# A nanobody against a helical face of FliS

An arginine projects from a helix of the Planctomycetaceae flagellar protein FliS, with an aspartate one turn away and an isoleucine next door. These charged and hydrophobic neighbours formed part of the site facing a nanobody.

Target sequence, possibly a single domain: MSFAQQAYRRSTQTQWTRIDLLLALYAATERTLLAGAAAVEQNDLDQASAKAVHARKQLLAILEGVEPGPDGGADNIRRLLTFCHHCVNVNTSASWNDAARIIRTLKSAFEGVQDEARQLEAAGEIPSLDVTSRRAVVA

Starting nanobody: QVQLQESGGGLVQPGGSLRLSCAASGDISNILLMGWYRQSPGKQRELVATIFSNGTKIHVYSVKGRFTISRENAKNAWYLQMNSLKPEDTGVYYCHAEFRGSDDSWGQGTQVTVSS

Computed backbone of the complex, before any changes:
Amino acid sequence: MSFAQQAYRRSTQTQWTRIDLLLALYAATERTLLAGAAAVEQNDLDQASAKAVHARKQLLAILEGVEPGPDGGADNIRRLLTFCHHCVNVNTSASWNDAARIIRTLKSAFEGVQDEARQLEAAGEIPSLDVTSRRAVVA
Amino acid sequence: QVQLQESGGGLVQPGGSLRLSCAASGDISNILLMGWYRQSPGKQRELVATIFSNGTKIHVYSVKGRFTISRENAKNAWYLQMNSLKPEDTGVYYCHAEFRGSDDSWGQGTQVTVSS
Repeated sequence: MSFAQQAYRRSTQTQWTRIDLLLALYAATERTLLAGAAAVEQNDLDQASAKAVHARKQLLAILEGVEPGPDGGADNIRRLLTFCHHCVNVNTSASWNDAARIIRTLKSAFEGVQDEARQLEAAGEIPSLDVTSRRAVVA
Repeated sequence: QVQLQESGGGLVQPGGSLRLSCAASGDISNILLMGWYRQSPGKQRELVATIFSNGTKIHVYSVKGRFTISRENAKNAWYLQMNSLKPEDTGVYYCHAEFRGSDDSWGQGTQVTVSS
């Protein structure tokens, strides 16, 4: 592997922030919830059960990634994720779709954070040499 | 079928304020979420703020601290209070609602222009 290839890989990896990983998880969770809705609609019980297991793991992973904040926003997100778990347990096509719509909306709300963090870095407002402070930027 | 009607858009200077209103006609007892989207020139429609049926409010970071979404249950209405407006807030603002087990509803849009 050349120095240029190694520099590209390191540069690509350093562009992944905690928010980028969270957005990818939201997107995957939305897809799983939509697939669960489709499986129930088709009366495919095996597929619906497999998607329910996957969705619950994804929802838990999102929940574990939510950090407390001063404005109570984390508690609000926890309440929405609890509702999504309930929707999966109700296990109707409509309830799966309701959960998917909530996850899509949360994903949309966090997409603006991703753009702002990149803009701050480009403007030099984020100390790039102080890489250990990435937590403060993502929060 | 629920119909949504926006009002309150207009021309305002940077630093100014506007209050957008959305009135829903029809039965909203099955509402899952309600909120506001905007579309800036040359861009796709993007979320601004949402209230979920359980009362949870979400604002995108670009407007957090400047915009406040609120709901008035007695009037089947929700509002977007927009303070400290910036030129980048210019766009068409759409009222939006989603209902449990049903399709979503959109208003026709109201223009907000922030220019000196």

All structures and effects on binding came from computation, and nothing was measured at the bench. Numbering runs sequentially along each chain, without an antibody scheme. Each variant was made from the best design so far and compared with it.

## The binding loops against the helices

L33I with F52Y was expected to weaken binding greatly. The binder's Leu33, in CDR1, had only grazed target Thr105, while its Phe52, in CDR2, had rested on target Leu80, Ile102 and Thr105. The variant could not be placed reliably. A tyrosine hydroxyl may have suited that largely nonpolar patch poorly, though the two effects were inseparable.

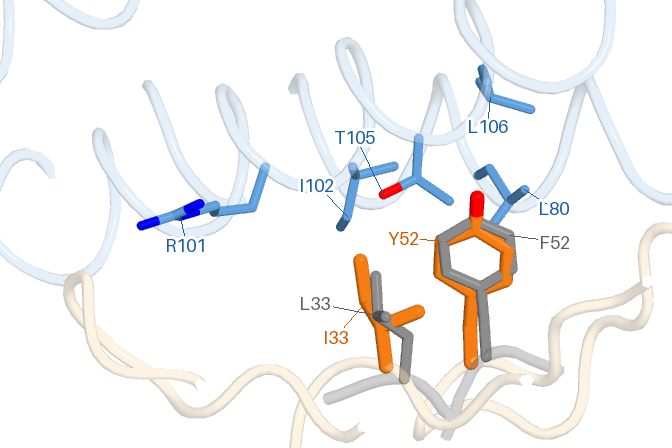
F52Y and L33I near target Leu80, Ile102 and Thr105, with old side chains gray, new ones orange and target residues blue. Dashes in these pictures mark polar contacts in a single prediction; some don't hold up in repeat predictions, and the text doesn't count them.

For the N54L and K57T variant, predicted affinity held steady. In CDR2, Asn54 had brushed target Arg79 and Leu80, and Lys57 had no lasting partner. Leu54 reached target Phe83, and Thr57 made a backbone hydrogen bond with target Asn76. However, the pose shifted and the binder's Leu32 left Phe83, so gains and losses may have cancelled. Neither substitution was kept.

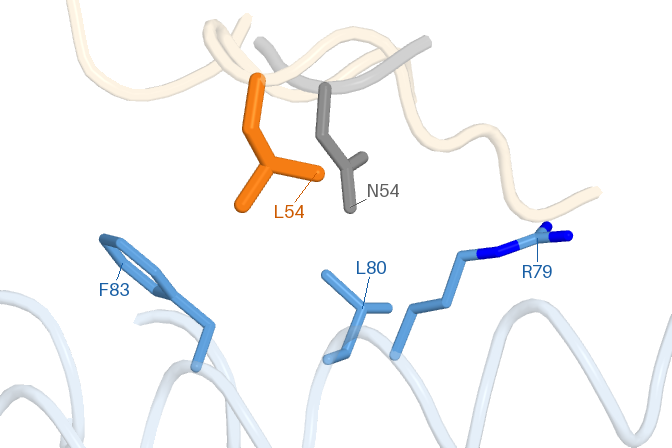
N54L beside target Arg79, Leu80 and Phe83.

Given L32S and R100K, the variant was expected to fall far short of the starting design. Leu32 in CDR1 had nestled among target Phe83, Asp98, Arg101 and Ile102, and Arg100 in CDR3 had leaned on Asp98. No dependable pose emerged. Lysine preserved the charge, so the more drastic swap of leucine for small, polar serine was the likelier cause.

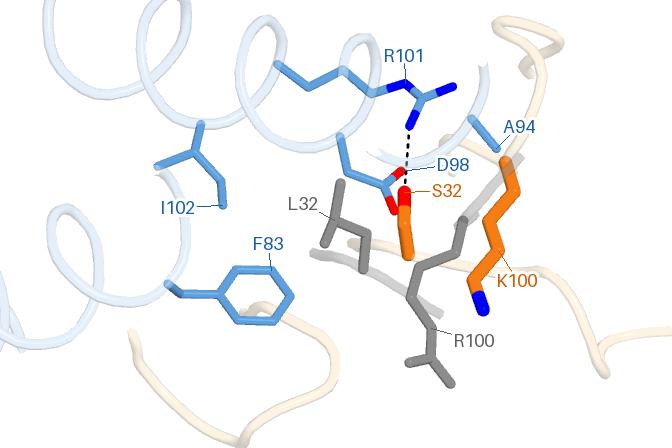
L32S and R100K near target Phe83, Asp98, Arg101 and Ile102.

The predicted effect of N54Q with T56V was stronger binding. Where Asn54 had scarcely met the target, the longer Gln54 lay against target Phe83 and made a backbone hydrogen bond with Arg79. Val56 retained threonine's contacts with target Asn76 and Leu80, offering a methyl in place of a hydroxyl. Added reach and a more nonpolar surface may both have helped. This became the best design so far.

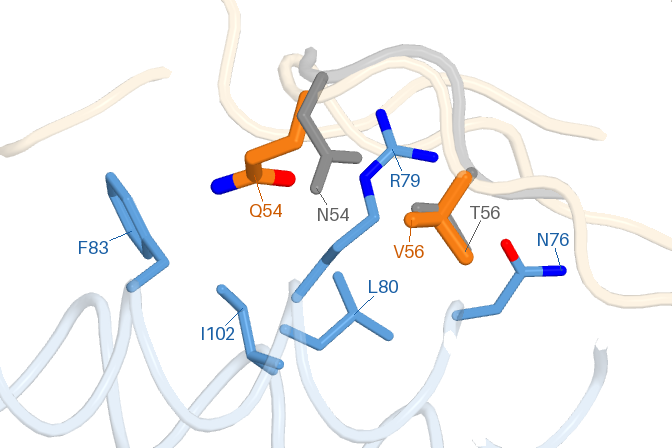
T56V and N54Q near target Asn76, Arg79, Leu80 and Phe83.

For the Q54N and V56D variant, the computed strength of binding shrank. Back as asparagine, binder position 54 lost its hold on target Arg79 and Phe83. Asp56 formed a salt bridge with Arg79 and stayed against Asn76, but gave up valine's packing on target Leu80. The new charge pair apparently did not cover these losses.

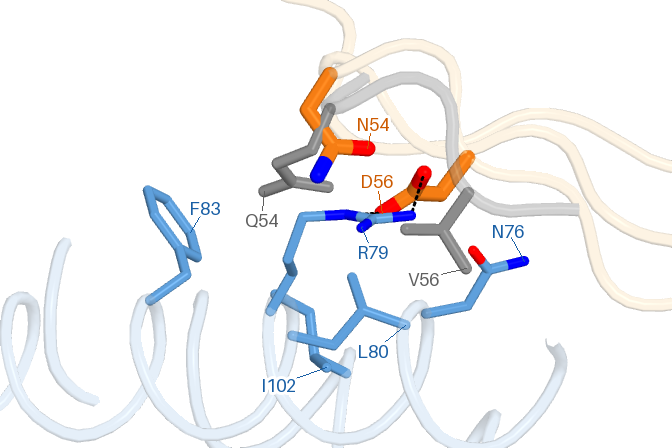
V56D and Q54N near target Asn76, Arg79, Leu80 and Phe83.

## CDR3 and CDR1 around the target's Arg101

G101S with S102G was expected to weaken binding. In CDR3, Gly101 and Ser102 had made backbone hydrogen bonds with target Asp98 and Arg101, respectively. Both bonds disappeared, and the binder's Leu32 slipped off target Phe83 and Ile102. Glycine permits backbone angles that other residues resist, so moving it may have reshaped the loop.

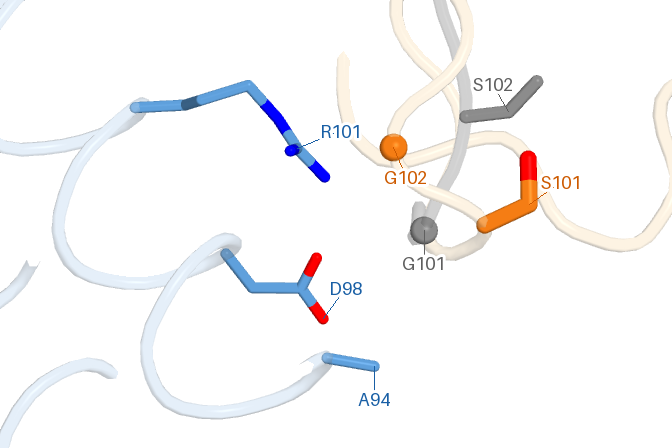
G101S and S102G near target Ala94, Asp98 and Arg101.

For the L33I and S102G variant, modelled affinity improved. Leu33 had just reached target Thr105, whereas Ile33 packed against target Arg101, Ile102 and Thr105, perhaps because it branches closer to the backbone. The binder's Gly102 lacked serine's hydrogen bond and touched the target only lightly. Both substitutions were carried forward. Their success together pointed to F52Y and G101S as the likelier liabilities in the earlier pairings.

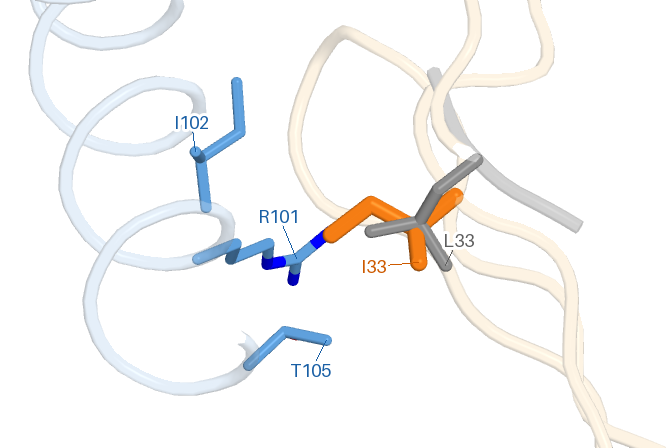
L33I against target Arg101, Ile102 and Thr105.

Given M34L and R100K, the variant was expected to surpass the best design so far. Neither methionine nor leucine at CDR1 position 34 made steady contact. Arg100 had by then packed on target Phe83 and Asp98, while Lys100 merely skimmed Asp98 and Arg101. The contacts did not explain the gain. Both substitutions were kept.

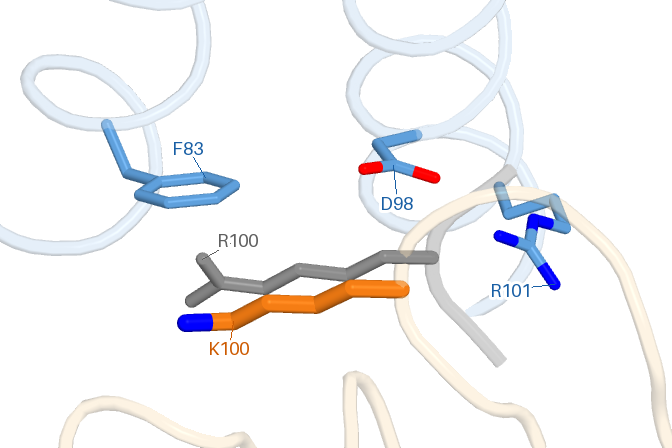
R100K near target Phe83, Asp98 and Arg101.

## The nonpolar patch and its rim

The predicted effect of F52L with F99Y was weaker binding. Leu52 met the same target residues as phenylalanine, Leu80, Ile102 and Thr105, but the binder's nearby Thr50 lost its packing on Thr105. In CDR3, Tyr99 preserved the backbone hydrogen bond to target Arg101. Leucine may have filled the patch less fully than an aromatic ring, although a cost from tyrosine remained possible.

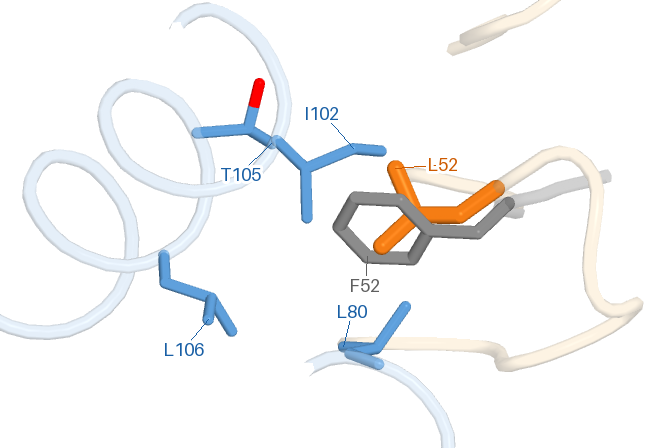
F52L against target Leu80, Ile102, Thr105 and Leu106.

For the L32D and K100L variant, the computed strength of binding shrank drastically. No trustworthy complex was obtained. Aspartate put a negative charge where the binder's Leu32 had lain against target Phe83, Ile102 and the acidic Asp98, a plausible mismatch. Leu100 also removed a positive charge near Asp98.

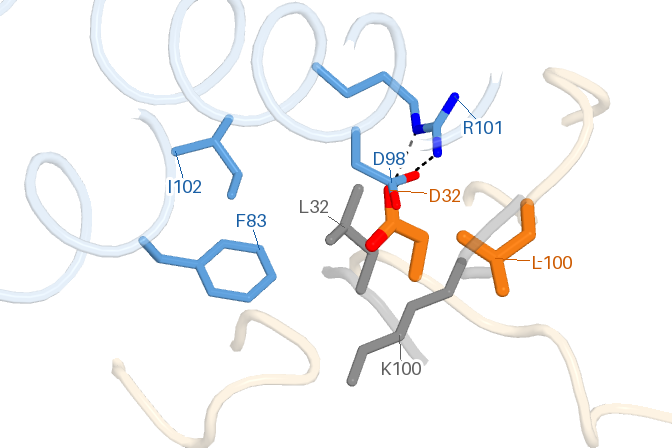
L32D and K100L near target Phe83, Asp98, Arg101 and Ile102.

L32E with F52M was expected to weaken binding severely. The binder's Leu32 and Phe52 had both covered target Ile102, and replacing them left the pose uncertain. Glutamate brought charge to a hydrophobic contact, while flexible methionine lacked the flat ring that had met target Leu80. Either could have been responsible.

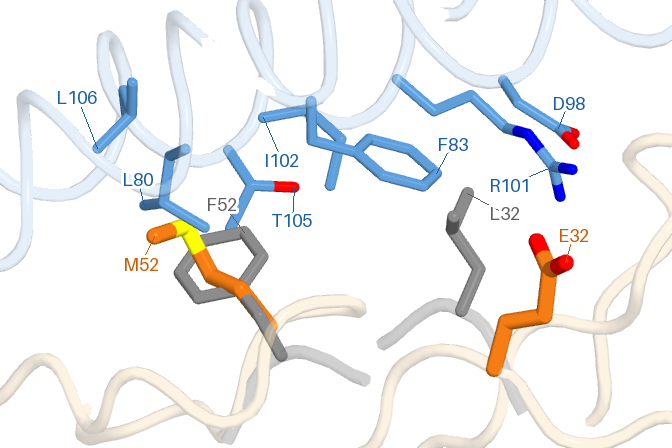
F52M and L32E near target Leu80, Phe83 and Ile102, with the variant laid onto the earlier design's pose.

For the I33V and E98N variant, predicted affinity declined. One carbon shorter than isoleucine, Val33 lost target Arg101 and only grazed Ile102 and Thr105. In CDR3, neutral Asn98 still lay against Arg101 but could not keep the salt bridge that Glu98 had made. Poorer packing and lost charge pairing may both have counted.

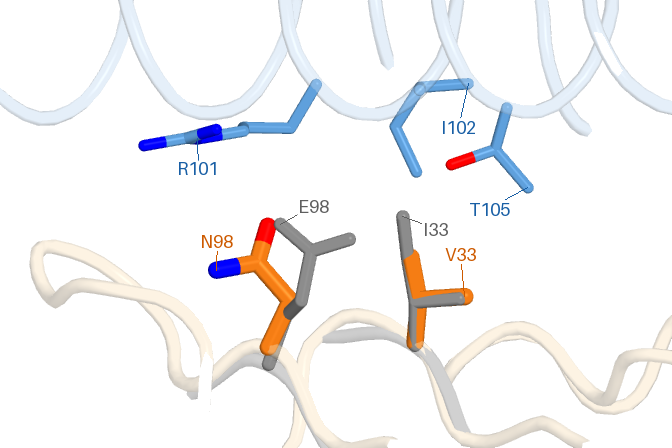
I33V and E98N near target Arg101, Ile102 and Thr105.

Given I33N and T50S, the variant was expected to bind far less well than the best design so far. Polar Asn33 retained just a faint touch on target Thr105, losing isoleucine's packing there and on Arg101 and Ile102. Ser50 in CDR2, lacking threonine's methyl, also drew away from Thr105. This stretch of helix seemed to need close nonpolar cover.

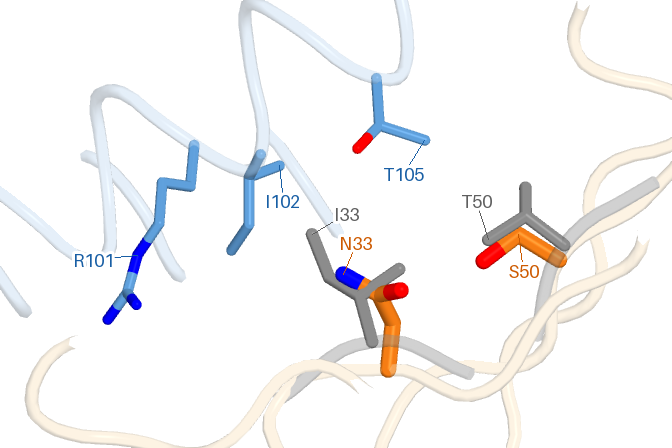
I33N and T50S near target Arg101, Ile102 and Thr105.

The predicted effect of L32K with F99Q was much weaker binding. The variant had no credible pose. Lysine placed a positive charge at the binder's Leu32 site, beside target Arg101 and the hydrophobic Phe83 and Ile102. Phe99 had bonded to Arg101 through the backbone, so glutamine may have acted indirectly, through the loop's shape.

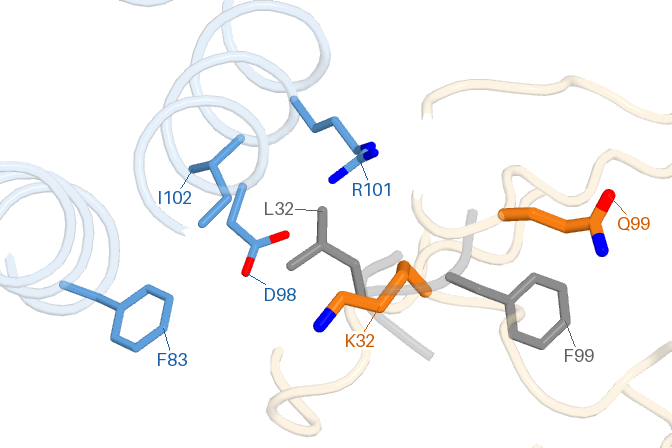
L32K and F99Q near target Phe83, Asp98, Arg101 and Ile102.

## Contacts from Asn76 to Thr105 of the target

For the V56D and D103G variant, the modelled strength of binding persisted. Asp56 kept valine's contacts with target Asn76, Arg79 and Leu80 and added a salt bridge to Arg79, but the binder's Gln54 came off target Phe83. CDR3 position 103 barely reached target Arg101 as either residue. Aspartate thus seemed tolerable at 56, suggesting that Q54N had contributed to the earlier decline. Neither substitution was kept.

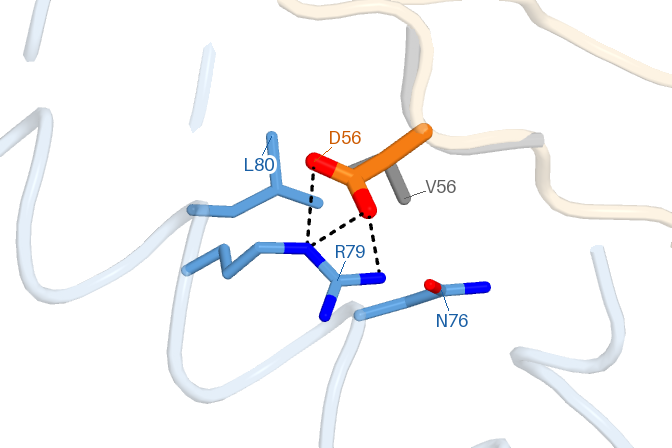
V56D beside target Asn76, Arg79 and Leu80.

I33F with K100V was expected to weaken binding sharply. No convincing pose was found. Phenylalanine may have been too bulky for the space Ile33 filled against target Arg101, Ile102 and Thr105. Valine also removed the charge of the binder's Lys100, which had lightly touched target Asp98 and Arg101.

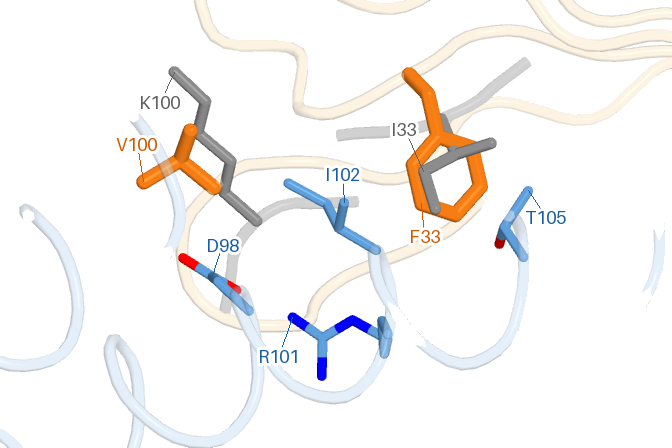
I33F and K100V near target Asp98, Arg101, Ile102 and Thr105.

For the L32H and Q54I variant, computed affinity declined. His32 kept most of leucine's packing and hydrogen-bonded to the backbone of target Asp98, but missed Phe83. Ile54 reproduced glutamine's contacts with target Arg79, Leu80 and Phe83. The binder's Ile33 also left target Thr105, and its Gly101 lost the bond to Asp98. Histidine looked the likelier source of the disturbance.

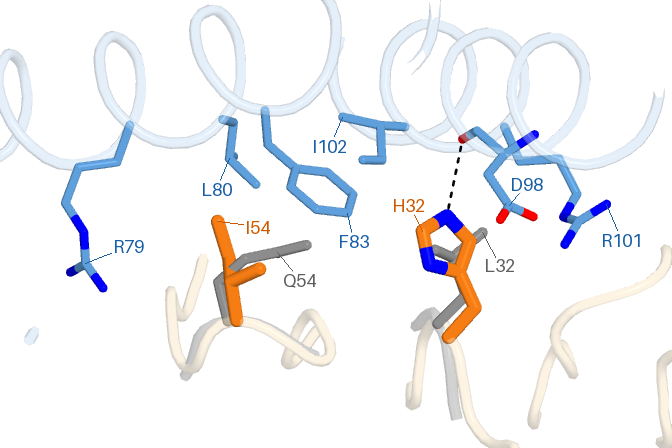
L32H and Q54I near target Arg79, Phe83, Asp98 and Ile102.

Given L32V and F99R, the variant was expected to fall far below the best design so far. Its placement on the target was unresolved. Valine, though hydrophobic, may have been too short to span target Phe83 and Ile102 as Leu32 had. Replacing the binder's Phe99 with arginine also risked repelling target Arg101.

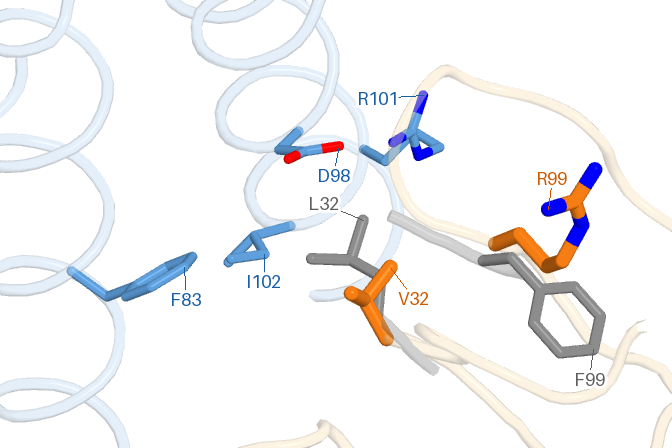
L32V and F99R near target Phe83, Asp98, Arg101 and Ile102.

## What the FliS site wants

The best design overall carried L33I, M34L, N54Q, T56V, R100K and S102G. Its interface was modelled with confidence, and it was predicted to bind far better than the starting nanobody.

Final sequence: QVQLQESGGGLVQPGGSLRLSCAASGDISNILILGWYRQSPGKQRELVATIFSQGVKIHVYSVKGRFTISRENAKNAWYLQMNSLKPEDTGVYYCHAEFKGGDDSWGQGTQVTVSS

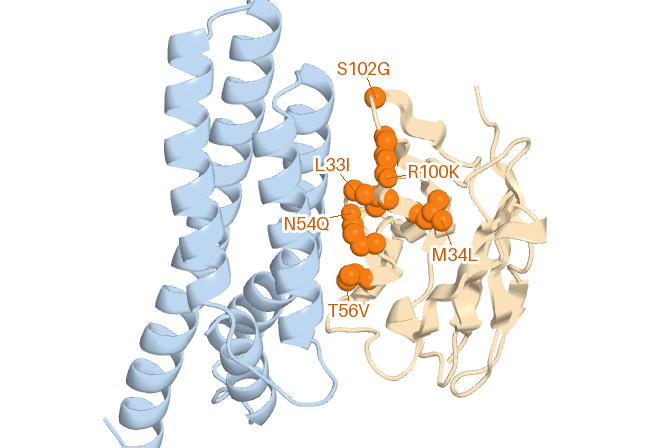
The final complex, with the target pale blue, the binder pale orange and side chains that differ from the start as orange spheres.

The predictions favored closely fitted hydrophobic side chains over the target's Leu80, Phe83, Ile102 and Thr105: leucine at binder position 32, isoleucine at 33 and phenylalanine at 52, supported by Thr50. Toward target Arg79, they favored a residue at 54 long enough to reach Phe83, such as glutamine, with valine at 56. Framework Leu47, Val60 and Tyr61 extended the contact to target Ser108, Ala109 and Glu116.

In CDR3, the favored arrangement paired the binder's Glu98 with target Arg101, and kept backbone hydrogen bonds from Phe99 to Arg101 and from Gly101 to target Asp98. Lysine at 100 and glycine at 102 accompanied gains without making strong contacts.

Since substitutions came in pairs, individual preferences remained inferences. The predictions argued against charged, polar or shorter residues at binder position 32, smaller or much bulkier ones at 33, replacing Phe52, and exchanging the positive charge at 100 for a hydrophobic side chain. An extra salt bridge brought no net gain in variants that also lost packing.